# Designing a Minibinder against a DUF4352 Domain-Containing Protein

The target is a DUF4352 domain-containing protein from Lacinutrix, and the binder is a 92-residue minibinder.

Target sequence: MKKLAILLFFITASVMAQKKEKIDRDQLYSYSENLEFTIYKIGRTRMTNRGNVNYVAEKGKRFISMMFQFKNNSSEKQIIDFANIQLVDKDQNLIKIDMVVKALKLTSKLNRYEQSLKGNKKRIFAVEFEIPIDKKEKISALKVKGKIIELVYK

Starting binder sequence: DDDDAEELNRLEKQLKKQLAELQKRNNAKSGSVTVKEVKNGKPGTSRYESDVDMSDILRNAFFGASMDFVEDFTILFLQQALKAVQLAKKQQ

Here is the predicted structure of the unmutated complex.
């Protein structure tokens, strides 16, 4: 076994102690009649970057990120507007997305909320929420096009 | 707490490692990057601005710049992010 695999085991064990519940990657959520999505990952970090500006969450808080996989079930191009997706915190405050990243493009329009998806295609989008939340808070819900959806964990 | 400080330590270590790897490959010059904490209207955060001009770097990377230019952009980004973490550690 390579030394890198042993190191990754120790890191993984520490992360598993903090996050015993994992988002259910197979759970489908509806964005619209023709657009469905799954959540591949929820991430937490103390720092986000916006060009030459760096934000550090105060003690006890973390910025939230998510990776969505959207699927267009129609033959027609569909539009995803990430301005219609907000994080719902424990106090029912809405936290908007302030950064959308697709396909690791360094020069993409990082703050463009409207994204197209060709008919019958799937695509991964990574998003970052603007305001940090309590580091111990379980992320329970999103508001999608005005409707509260409860996130499913394994 | 320890978790909060440890996360900043982890971020700093990661940034230093990535920066060292790129500078070894690229023999990159030590740059003078300045980072300052600035007034912040975003709740629950501290804001750190650098003097790195990201607009020209991003535009040149978009229009098919060489791999050397992409690596130089990455070094500048890592340098400014590292200094921001270091300031945040100092002020917590």
């Amino acid at each position: 076994m390579k030394k890198l695999a042993i190191l990754l085991f120790f890191i993984t064990a520490s992360v598993m102690a903090q996050k015993k519940e994992k988002i259910d990657r197979d759970q489908l959520y509806s964005y619209s009649e023709n657009l469905e999505f799954t959540i591949y990952k929820i991430g937490r970090t103390r720092m986000t970057n916006r060009g030459n500006v760096n934000y550090v969450a105060e003690k006890g808080k973390r910025f939230i990120s998510m990776m969505f996989q959207f699927k267009n079930n129609s033959s027609e191009k569909q539009i995803i507007d990430f301005a219609n997706i907000q994080l719902v915190d424990k106090d029912q405050n809405l936290i908007k997305i302030d950064m959308v990243v697709k396909a690791l493009k360094l020069t993409s329009k990082l703050n463009r909320y409207e994204q197209s998806l060709k008919g019958n295609k799937k695509r991964i989008f990574a998003v970052e929420f603007e305001i940090p939340i309590d580091k111990k808070e379980k992320i329970s819900a999103l508001k999608v096009k005005g409707k509260i959806i409860e996130l499913v964990y394994k | 707490d320890d978790d909060d400080a440890e996360e900043l330590n982890r971020l700093e270590k990661q940034l230093k490692k990535q920066l060292a790897e790129l500078q070894k490959r690229n023999n990159a010059k030590s740059g003078s990057v300045t980072v300052k904490e600035v007034k912040n209207g975003k709740p629950g955060t501290s804001r750190y601005e650098s003097d790195v001009d990201m607009s020209d770097i991003l535009r040149n990377a978009f229009f098919g710049a060489s791999m050397d230019f992409v690596e130089d952009f990455t070094i500048l980004f890592l340098q400014q992010a590292l200094k921001a973490v270091q300031l945040a550690k100092k002020q917590q």

The structures and the binding outcomes reported here are all computed; none has been measured in an experiment.

## 1. Ala61 to Trp and Ala88 to Ile

The first design makes two substitutions in the binder, Ala61 to Trp in helix 2 and Ala88 to Ile in helix 3. It is predicted to bind far more weakly than the starting design, which remains the baseline. In the baseline, Ala88 packs against target Val56, while Ala61 has no steady contact with the target. The model gives no reliable placement for the variant, so its new contacts cannot be read. Both new side chains are much larger than alanine, and crowding is a plausible cause, though the pair cannot be separated.

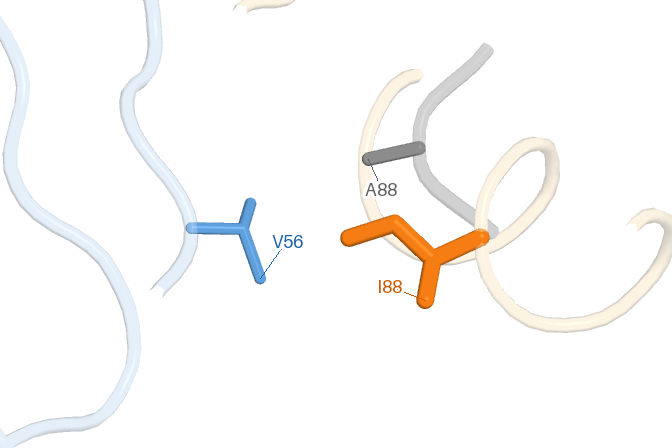
Close-up of Ala88 to Ile, with the old side chain in gray, the new one in orange and target residue Val56 in blue. Throughout, dashed lines are the polar contacts of just the one model drawn; a bond that most other predictions lack is treated as absent in the text.

## 2. Leu8 to Asp and Phe62 to Thr

This design combines Leu8 to Asp in helix 1 with Phe62 to Thr in helix 2. It is predicted to bind more weakly, and the baseline stands. Leu8 packs on target Arg46; Asp8 forms a salt bridge with that same arginine. Phe62 has no steady target contact before or after. Nearby, binder Leu11 and Gln14 gain packing on target Val15, but Asp4 loses its backbone hydrogen bond to Arg46 and Glu7 its packing there. The new charge pair may simply not repay what is lost around it.

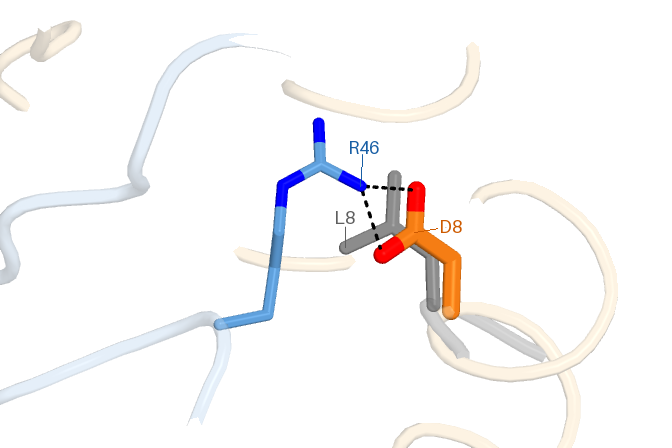
Close-up of Leu8 to Asp, with the old binder laid onto the new pose and target residue Arg46 drawn.

## 3. Lys42 to Arg

A single substitution, Lys42 to Arg, changes a loop residue just before strand 2. The design is predicted to bind about as tightly as the baseline, which is kept. Lys42 makes a salt bridge with target Asp98 and packs on Tyr55, Glu130 and Ile131, and Arg42 does all of this too. The arginine also sits near target Arg50, a like charge, and binder Pro43 loses its packing on Ile131. Since both side chains are long and positively charged, the even result is unsurprising.

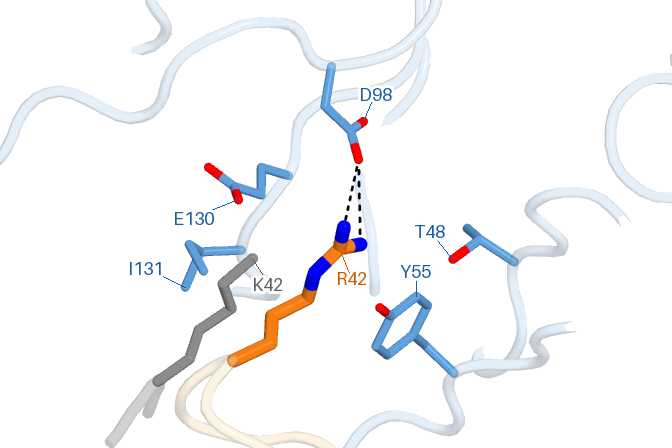
Close-up of Lys42 to Arg, with target residues Thr48, Tyr55, Asp98, Glu130 and Ile131 drawn.

## 4. Tyr48 to Thr and Phe62 to His

Here Tyr48 to Thr, in strand 2, is paired with Phe62 to His in helix 2. The design is predicted to bind far more weakly and is not carried forward. Tyr48 pairs backbone to backbone with target Asn54 and packs on Val56, whereas Phe62 makes no steady contact. No dependable pose is available for the variant. Threonine is smaller and lacks the aromatic ring, so lost packing on Val56 is a reasonable suspicion, but the histidine may also contribute.

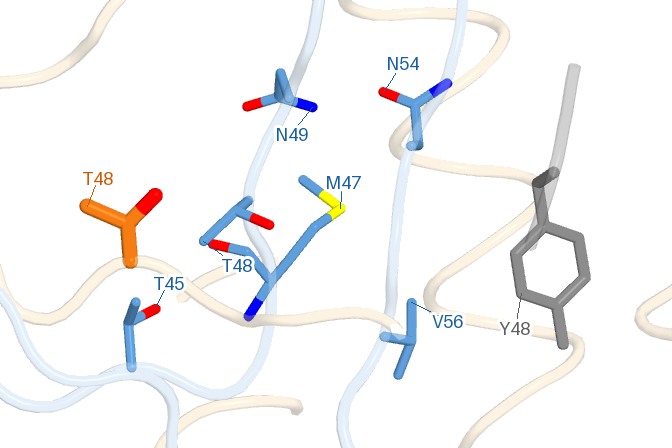
Close-up of Tyr48 to Thr, with the variant laid onto the earlier design's pose and target residues Thr45, Met47, Thr48, Asn49, Asn54 and Val56 drawn.

## 5. Gly44 to Val and Thr45 to Ile

Two neighbors change together: Gly44 to Val in the loop and Thr45 to Ile at the start of strand 2. Predicted binding is far weaker, so the baseline does not move. Gly44 exchanges a backbone hydrogen bond with target Glu58, and Thr45 packs on Tyr55, Phe63 and Pro132. The variant's pose is too uncertain to show what replaces these contacts. Valine adds bulk where glycine has no side chain, which may disturb the close approach of the two backbones; the isoleucine could matter as well.

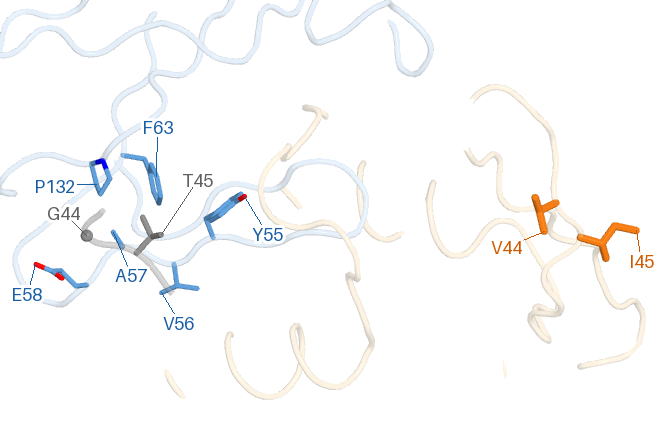
Close-up of Gly44 to Val and Thr45 to Ile, with the variant laid onto the earlier design's pose and target residues Tyr55, Val56, Ala57, Glu58, Phe63 and Pro132 drawn.

## 6. Leu8 to Asn and Ala88 to Pro

This design returns to two earlier positions, with Leu8 to Asn in helix 1 and Ala88 to Pro in helix 3. It is predicted to bind far more weakly, and the baseline is unchanged. The residues replaced are the leucine that packs on target Arg46 and the alanine that packs on Val56. The model does not settle on a trustworthy pose. Proline generally fits poorly inside a helix, which may account for part of the loss, although asparagine also removes a nonpolar side chain.

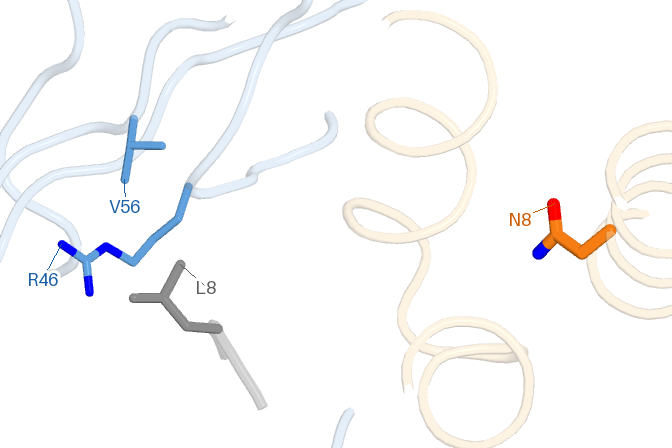
Close-up of Leu8 to Asn, with the variant laid onto the earlier design's pose and target residues Arg46 and Val56 drawn.

## 7. Leu8 to Phe and Leu15 to Ile

Both substitutions lie in helix 1: Leu8 to Phe and Leu15 to Ile. The design is predicted to bind far more weakly than the baseline, which stays in place. On contacts alone this is puzzling. Phe8 keeps the packing on target Arg46 and adds Val56, while Ile15 packs on target Ile11, where Leu15 had only a marginal contact with Met47. Against that, the backbone hydrogen bonds from Asp4 to Arg46 and from Tyr48 to Asn54 disappear, as does Glu7's packing on Arg46. These changes do not clearly explain so large a drop.

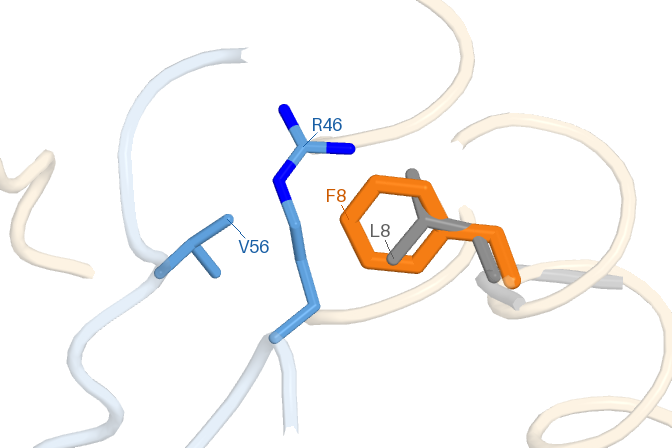
Close-up of Leu8 to Phe, with the old binder laid onto the new pose and target residues Arg46 and Val56 drawn.

## 8. Lys42 to Glu and Gln80 to Ile

Lys42 to Glu in the loop is joined by Gln80 to Ile in helix 3. Binding is predicted to be far weaker, and neither change is kept. Lys42 forms the salt bridge with target Asp98, and Gln80 hydrogen-bonds to Asn54. The variant has no pose firm enough to interpret. Glutamate reverses the charge facing Asp98, so repulsion is a likely contributor; isoleucine, for its part, cannot replace glutamine's hydrogen bond.

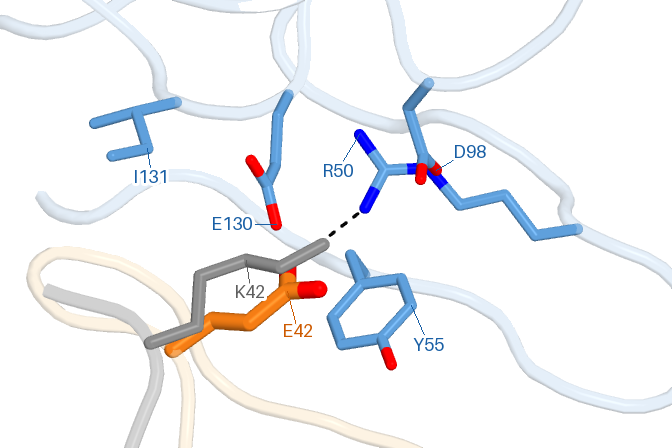
Close-up of Lys42 to Glu, with target residues Arg50, Tyr55, Asp98, Glu130 and Ile131 drawn.

## 9. Leu8 to Val and Gln92 to Phe

The next design carries Leu8 to Val in helix 1 and Gln92 to Phe at the binder's C-terminal end. It is predicted to bind far more weakly, leaving the baseline as it was. Gln92 hydrogen-bonds to target Arg46 and packs on Lys59, and Leu8 packs on the same arginine. Again the model offers no confident placement. Phenylalanine has no polar group to offer Arg46, which may hurt, but the smaller valine could share the blame.

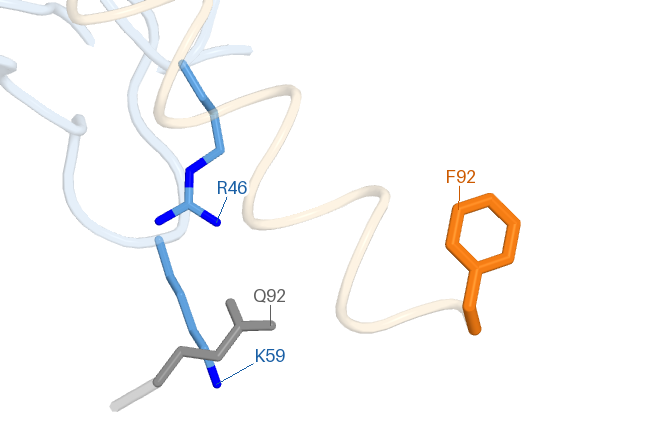
Close-up of Gln92 to Phe, with the variant laid onto the earlier design's pose and target residues Arg46 and Lys59 drawn.

## 10. Met54 to Gln and Ala81 to His

Met54 to Gln, in helix 2, and Ala81 to His, in helix 3, are made together. The design is predicted to bind far more weakly, so the baseline holds. Met54 packs on target Gly51 and Asn52, and Gln54 has no steady contact. His81 does gain packing on Met47 and Asn49 and hydrogen bonds to Asn49 and Asn54, where alanine made only marginal contact. The whole pose shifts, however, and Gln80 trades its bond with Asn54 for one to the backbone of Gly51. Losing methionine's nonpolar packing may matter, but the pair leaves this open.

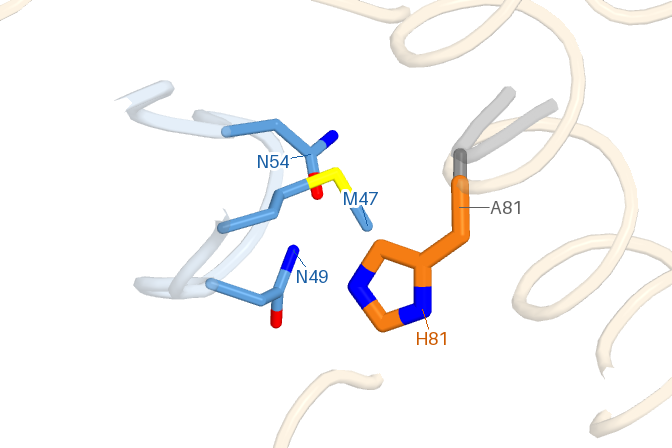
Close-up of Ala81 to His, with target residues Met47, Asn49 and Asn54 drawn.

## 11. Gln14 to Asn and Leu58 to Val

This design shortens two side chains, with Gln14 to Asn in helix 1 and Leu58 to Val in helix 2. It is predicted to bind more tightly, and both substitutions enter the new baseline. The contacts do not explain the gain. Residue 14 has no steady target contact in either form, Val58 gives up leucine's packing on target Leu106, and Tyr48 loses one backbone hydrogen bond to Asn54 while keeping its backbone pairing there.

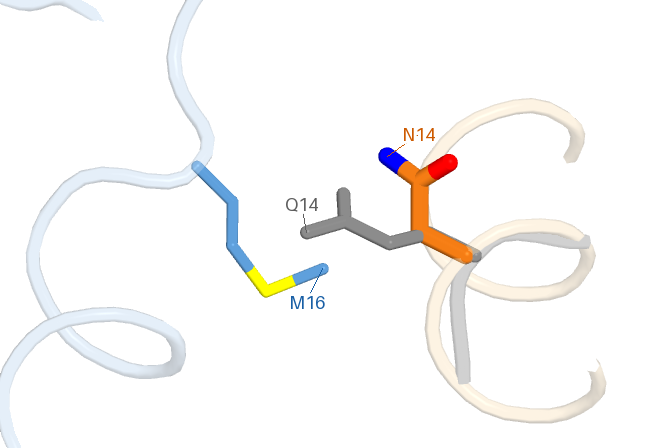
Close-up of Gln14 to Asn, with the old binder laid onto the new pose and target residue Met16 drawn.

## 12. Phe62 to Glu and Gln92 to Glu

Two glutamates are introduced, Phe62 to Glu in helix 2 and Gln92 to Glu at the C-terminal end. Predicted binding is tighter than the baseline's, and both changes are carried forward. In the current baseline, Phe62 packs on target Ile6; Glu62 has only a fleeting contact with Ser108. Glu92 retains the packing on Lys59 and adds a salt bridge with Arg46. That new pairing of opposite charges is a sensible explanation, though the separate effect of Glu62 is unknown.

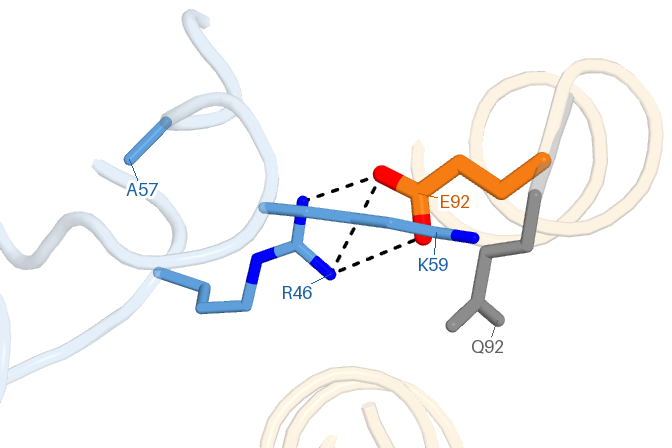
Close-up of Gln92 to Glu, with target residues Arg46, Ala57 and Lys59 drawn.

## 13. Leu8 to Tyr and Gln18 to Leu

Helix 1 receives both substitutions, Leu8 to Tyr and Gln18 to Leu. The design is predicted to bind far more weakly, and the baseline from design 12 remains. Tyr8 packs on target Arg46 and Val56 and hydrogen-bonds to Arg46, more than leucine manages. Yet Leu18 loses glutamine's packing on target Phe10, Asp3 and Asp4 lose backbone hydrogen bonds to Arg62 and Arg46, and Glu92 no longer packs on Lys59. The larger tyrosine may disturb its surroundings, but the contacts do not settle the matter.

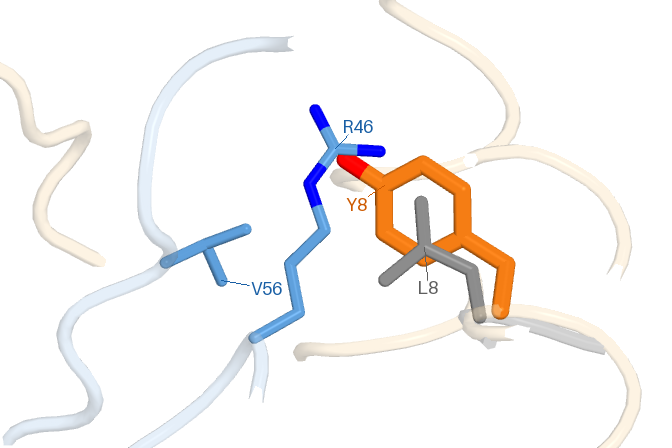
Close-up of Leu8 to Tyr, with target residues Arg46 and Val56 drawn.

## 14. Lys42 to Arg

Lys42 to Arg is tried again, now on the improved baseline. The result is predicted binding of about equal strength, and lysine is retained. Arg42 preserves the salt bridge with target Asp98 and the packing on Tyr55, Glu130 and Ile131, and it adds a salt bridge with Glu130. It also lies close to Arg50, and this like charge may offset the extra pairing.

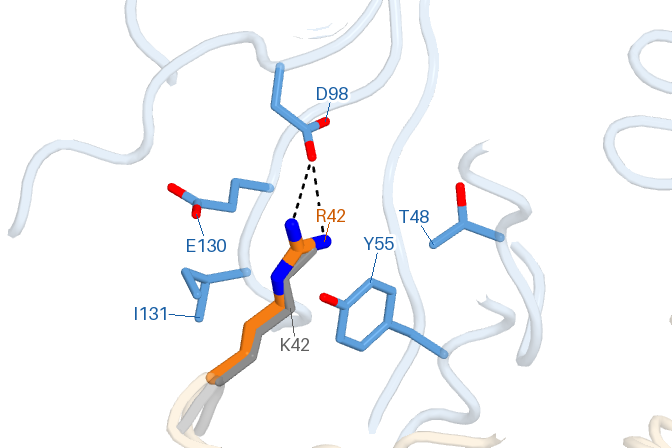
Close-up of Lys42 to Arg, with target residues Thr48, Tyr55, Asp98, Glu130 and Ile131 drawn.

## 15. Ala81 to Met

One substitution is made in helix 3, Ala81 to Met. The design is predicted to bind more tightly and becomes the baseline. Ala81 only grazes target Met47 and Asn49's neighbor Asn54, whereas Met81 packs on Met47 and Asn49. Elsewhere, binder Val70 gains packing on target Leu4 and Leu78 on Ile11, while Lys42 loses its packing on Glu130. Because nothing else changes, the gain belongs to this substitution, and the longer nonpolar side chain probably helps by covering more of the target's surface.

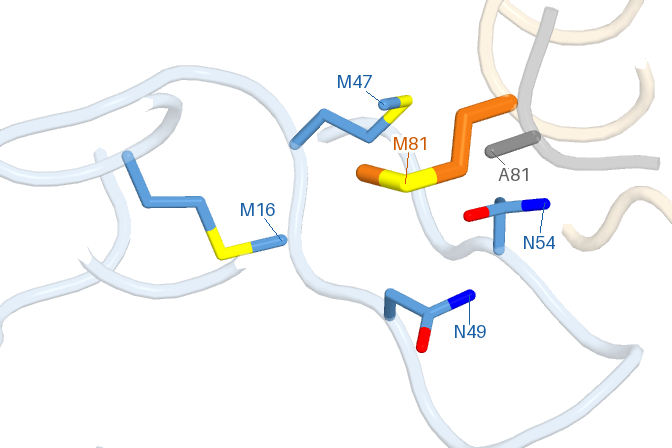
Close-up of Ala81 to Met, with target residues Met16, Met47, Asn49 and Asn54 drawn.

## 16. Lys42 to Arg and Thr45 to Ser

Lys42 to Arg appears once more, this time with Thr45 to Ser in strand 2. The design is predicted to bind far more weakly and is set aside. Thr45 packs on target Tyr55, Phe63 and Pro132, and Lys42 holds its salt bridge with Asp98. The variant's pose is not reliable enough to compare. As arginine alone makes little difference in designs 3 and 14, suspicion falls on serine, which lacks threonine's methyl group, although an effect of the combination cannot be excluded.

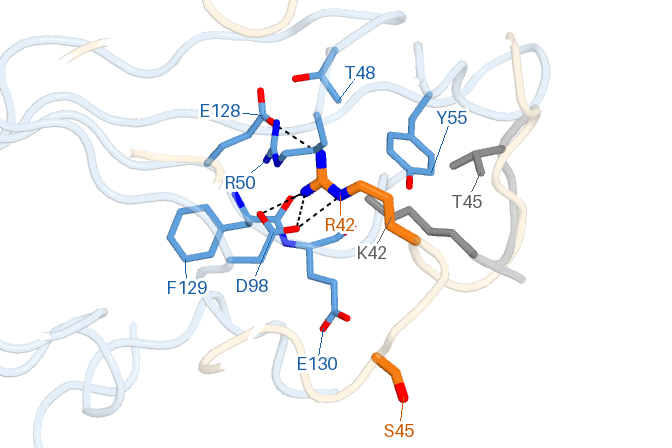
Close-up of Lys42 to Arg and Thr45 to Ser, with target residues Thr48, Arg50, Tyr55, Asp98, Glu128, Phe129 and Glu130 drawn.

## 17. Asp4 to Tyr and Asn60 to Ser

The substitutions here are Asp4 to Tyr in helix 1 and Asn60 to Ser in helix 2. Predicted binding is weaker, and the baseline is retained. Asp4 forms salt bridges with target Arg62 and Lys135 and a hydrogen bond to the backbone of Gly60. Tyr4 loses these, gaining a hydrogen bond to Arg46 and packing on Arg46, Glu58 and Lys59. Residue 60 has no steady contact in either form. Giving up a negative charge in such basic surroundings is the likeliest reason.

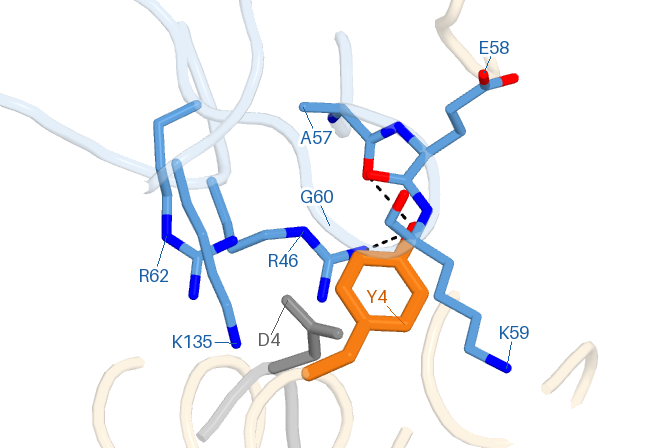
Close-up of Asp4 to Tyr, with target residues Arg46, Ala57, Glu58, Lys59, Gly60, Arg62 and Lys135 drawn.

## The best design

The best design overall is design 15. It carries Gln14 to Asn, Leu58 to Val, Phe62 to Glu, Ala81 to Met and Gln92 to Glu, and it is predicted to bind far more tightly than the starting design.

Final binder sequence: DDDDAEELNRLEKNLKKQLAELQKRNNAKSGSVTVKEVKNGKPGTSRYESDVDMSDIVRNAEFGASMDFVEDFTILFLQQMLKAVQLAKKQE

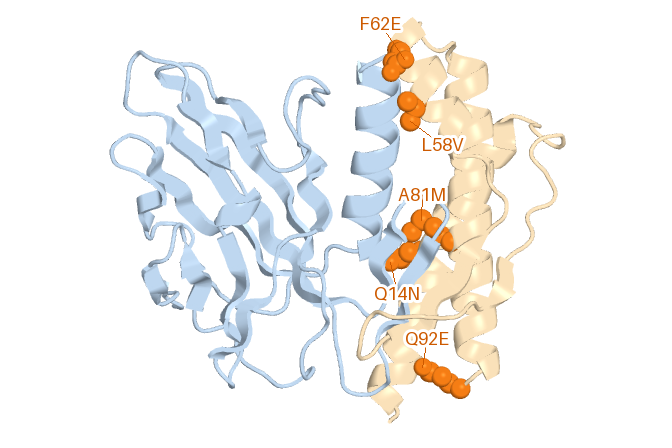
The whole final complex, with the target in pale blue, the binder in pale orange and the side chains that differ from the start shown as orange spheres.

## What this target wants from a binder

The predictions favor negative charge where the target is basic. Asp3, Asp4 and Glu92 of the binder face target Arg46, Arg62 and Lys135, and replacing Asp4 with tyrosine, alongside a change at 60, costs predicted strength. At position 42, facing target Asp98, a positive side chain is favored: lysine and arginine serve about equally, while glutamate appears only in a much weaker pair.

Strand 2 of the binder pairs with target residues 52 to 58. Gly44, Thr45 and Tyr48 are best left alone, since every design that alters them is predicted to be far weaker, though none tests them singly.

On the helices, Met81 is the clearest lesson, a nonpolar side chain over Met47 and Asn49 whose benefit is isolated. Leu8 is worth keeping: aspartate, asparagine, phenylalanine, valine and tyrosine all accompany losses, even when they add contacts, but always with a second change. Ala88, against Val56, likewise fares badly in pairs that introduce isoleucine or proline, so small is the safer choice. Met54 also looks worth retaining, on the evidence of one pair.

Finally, more contacts do not guarantee stronger predicted binding, and the gain from changing positions 14 and 58 remains unexplained.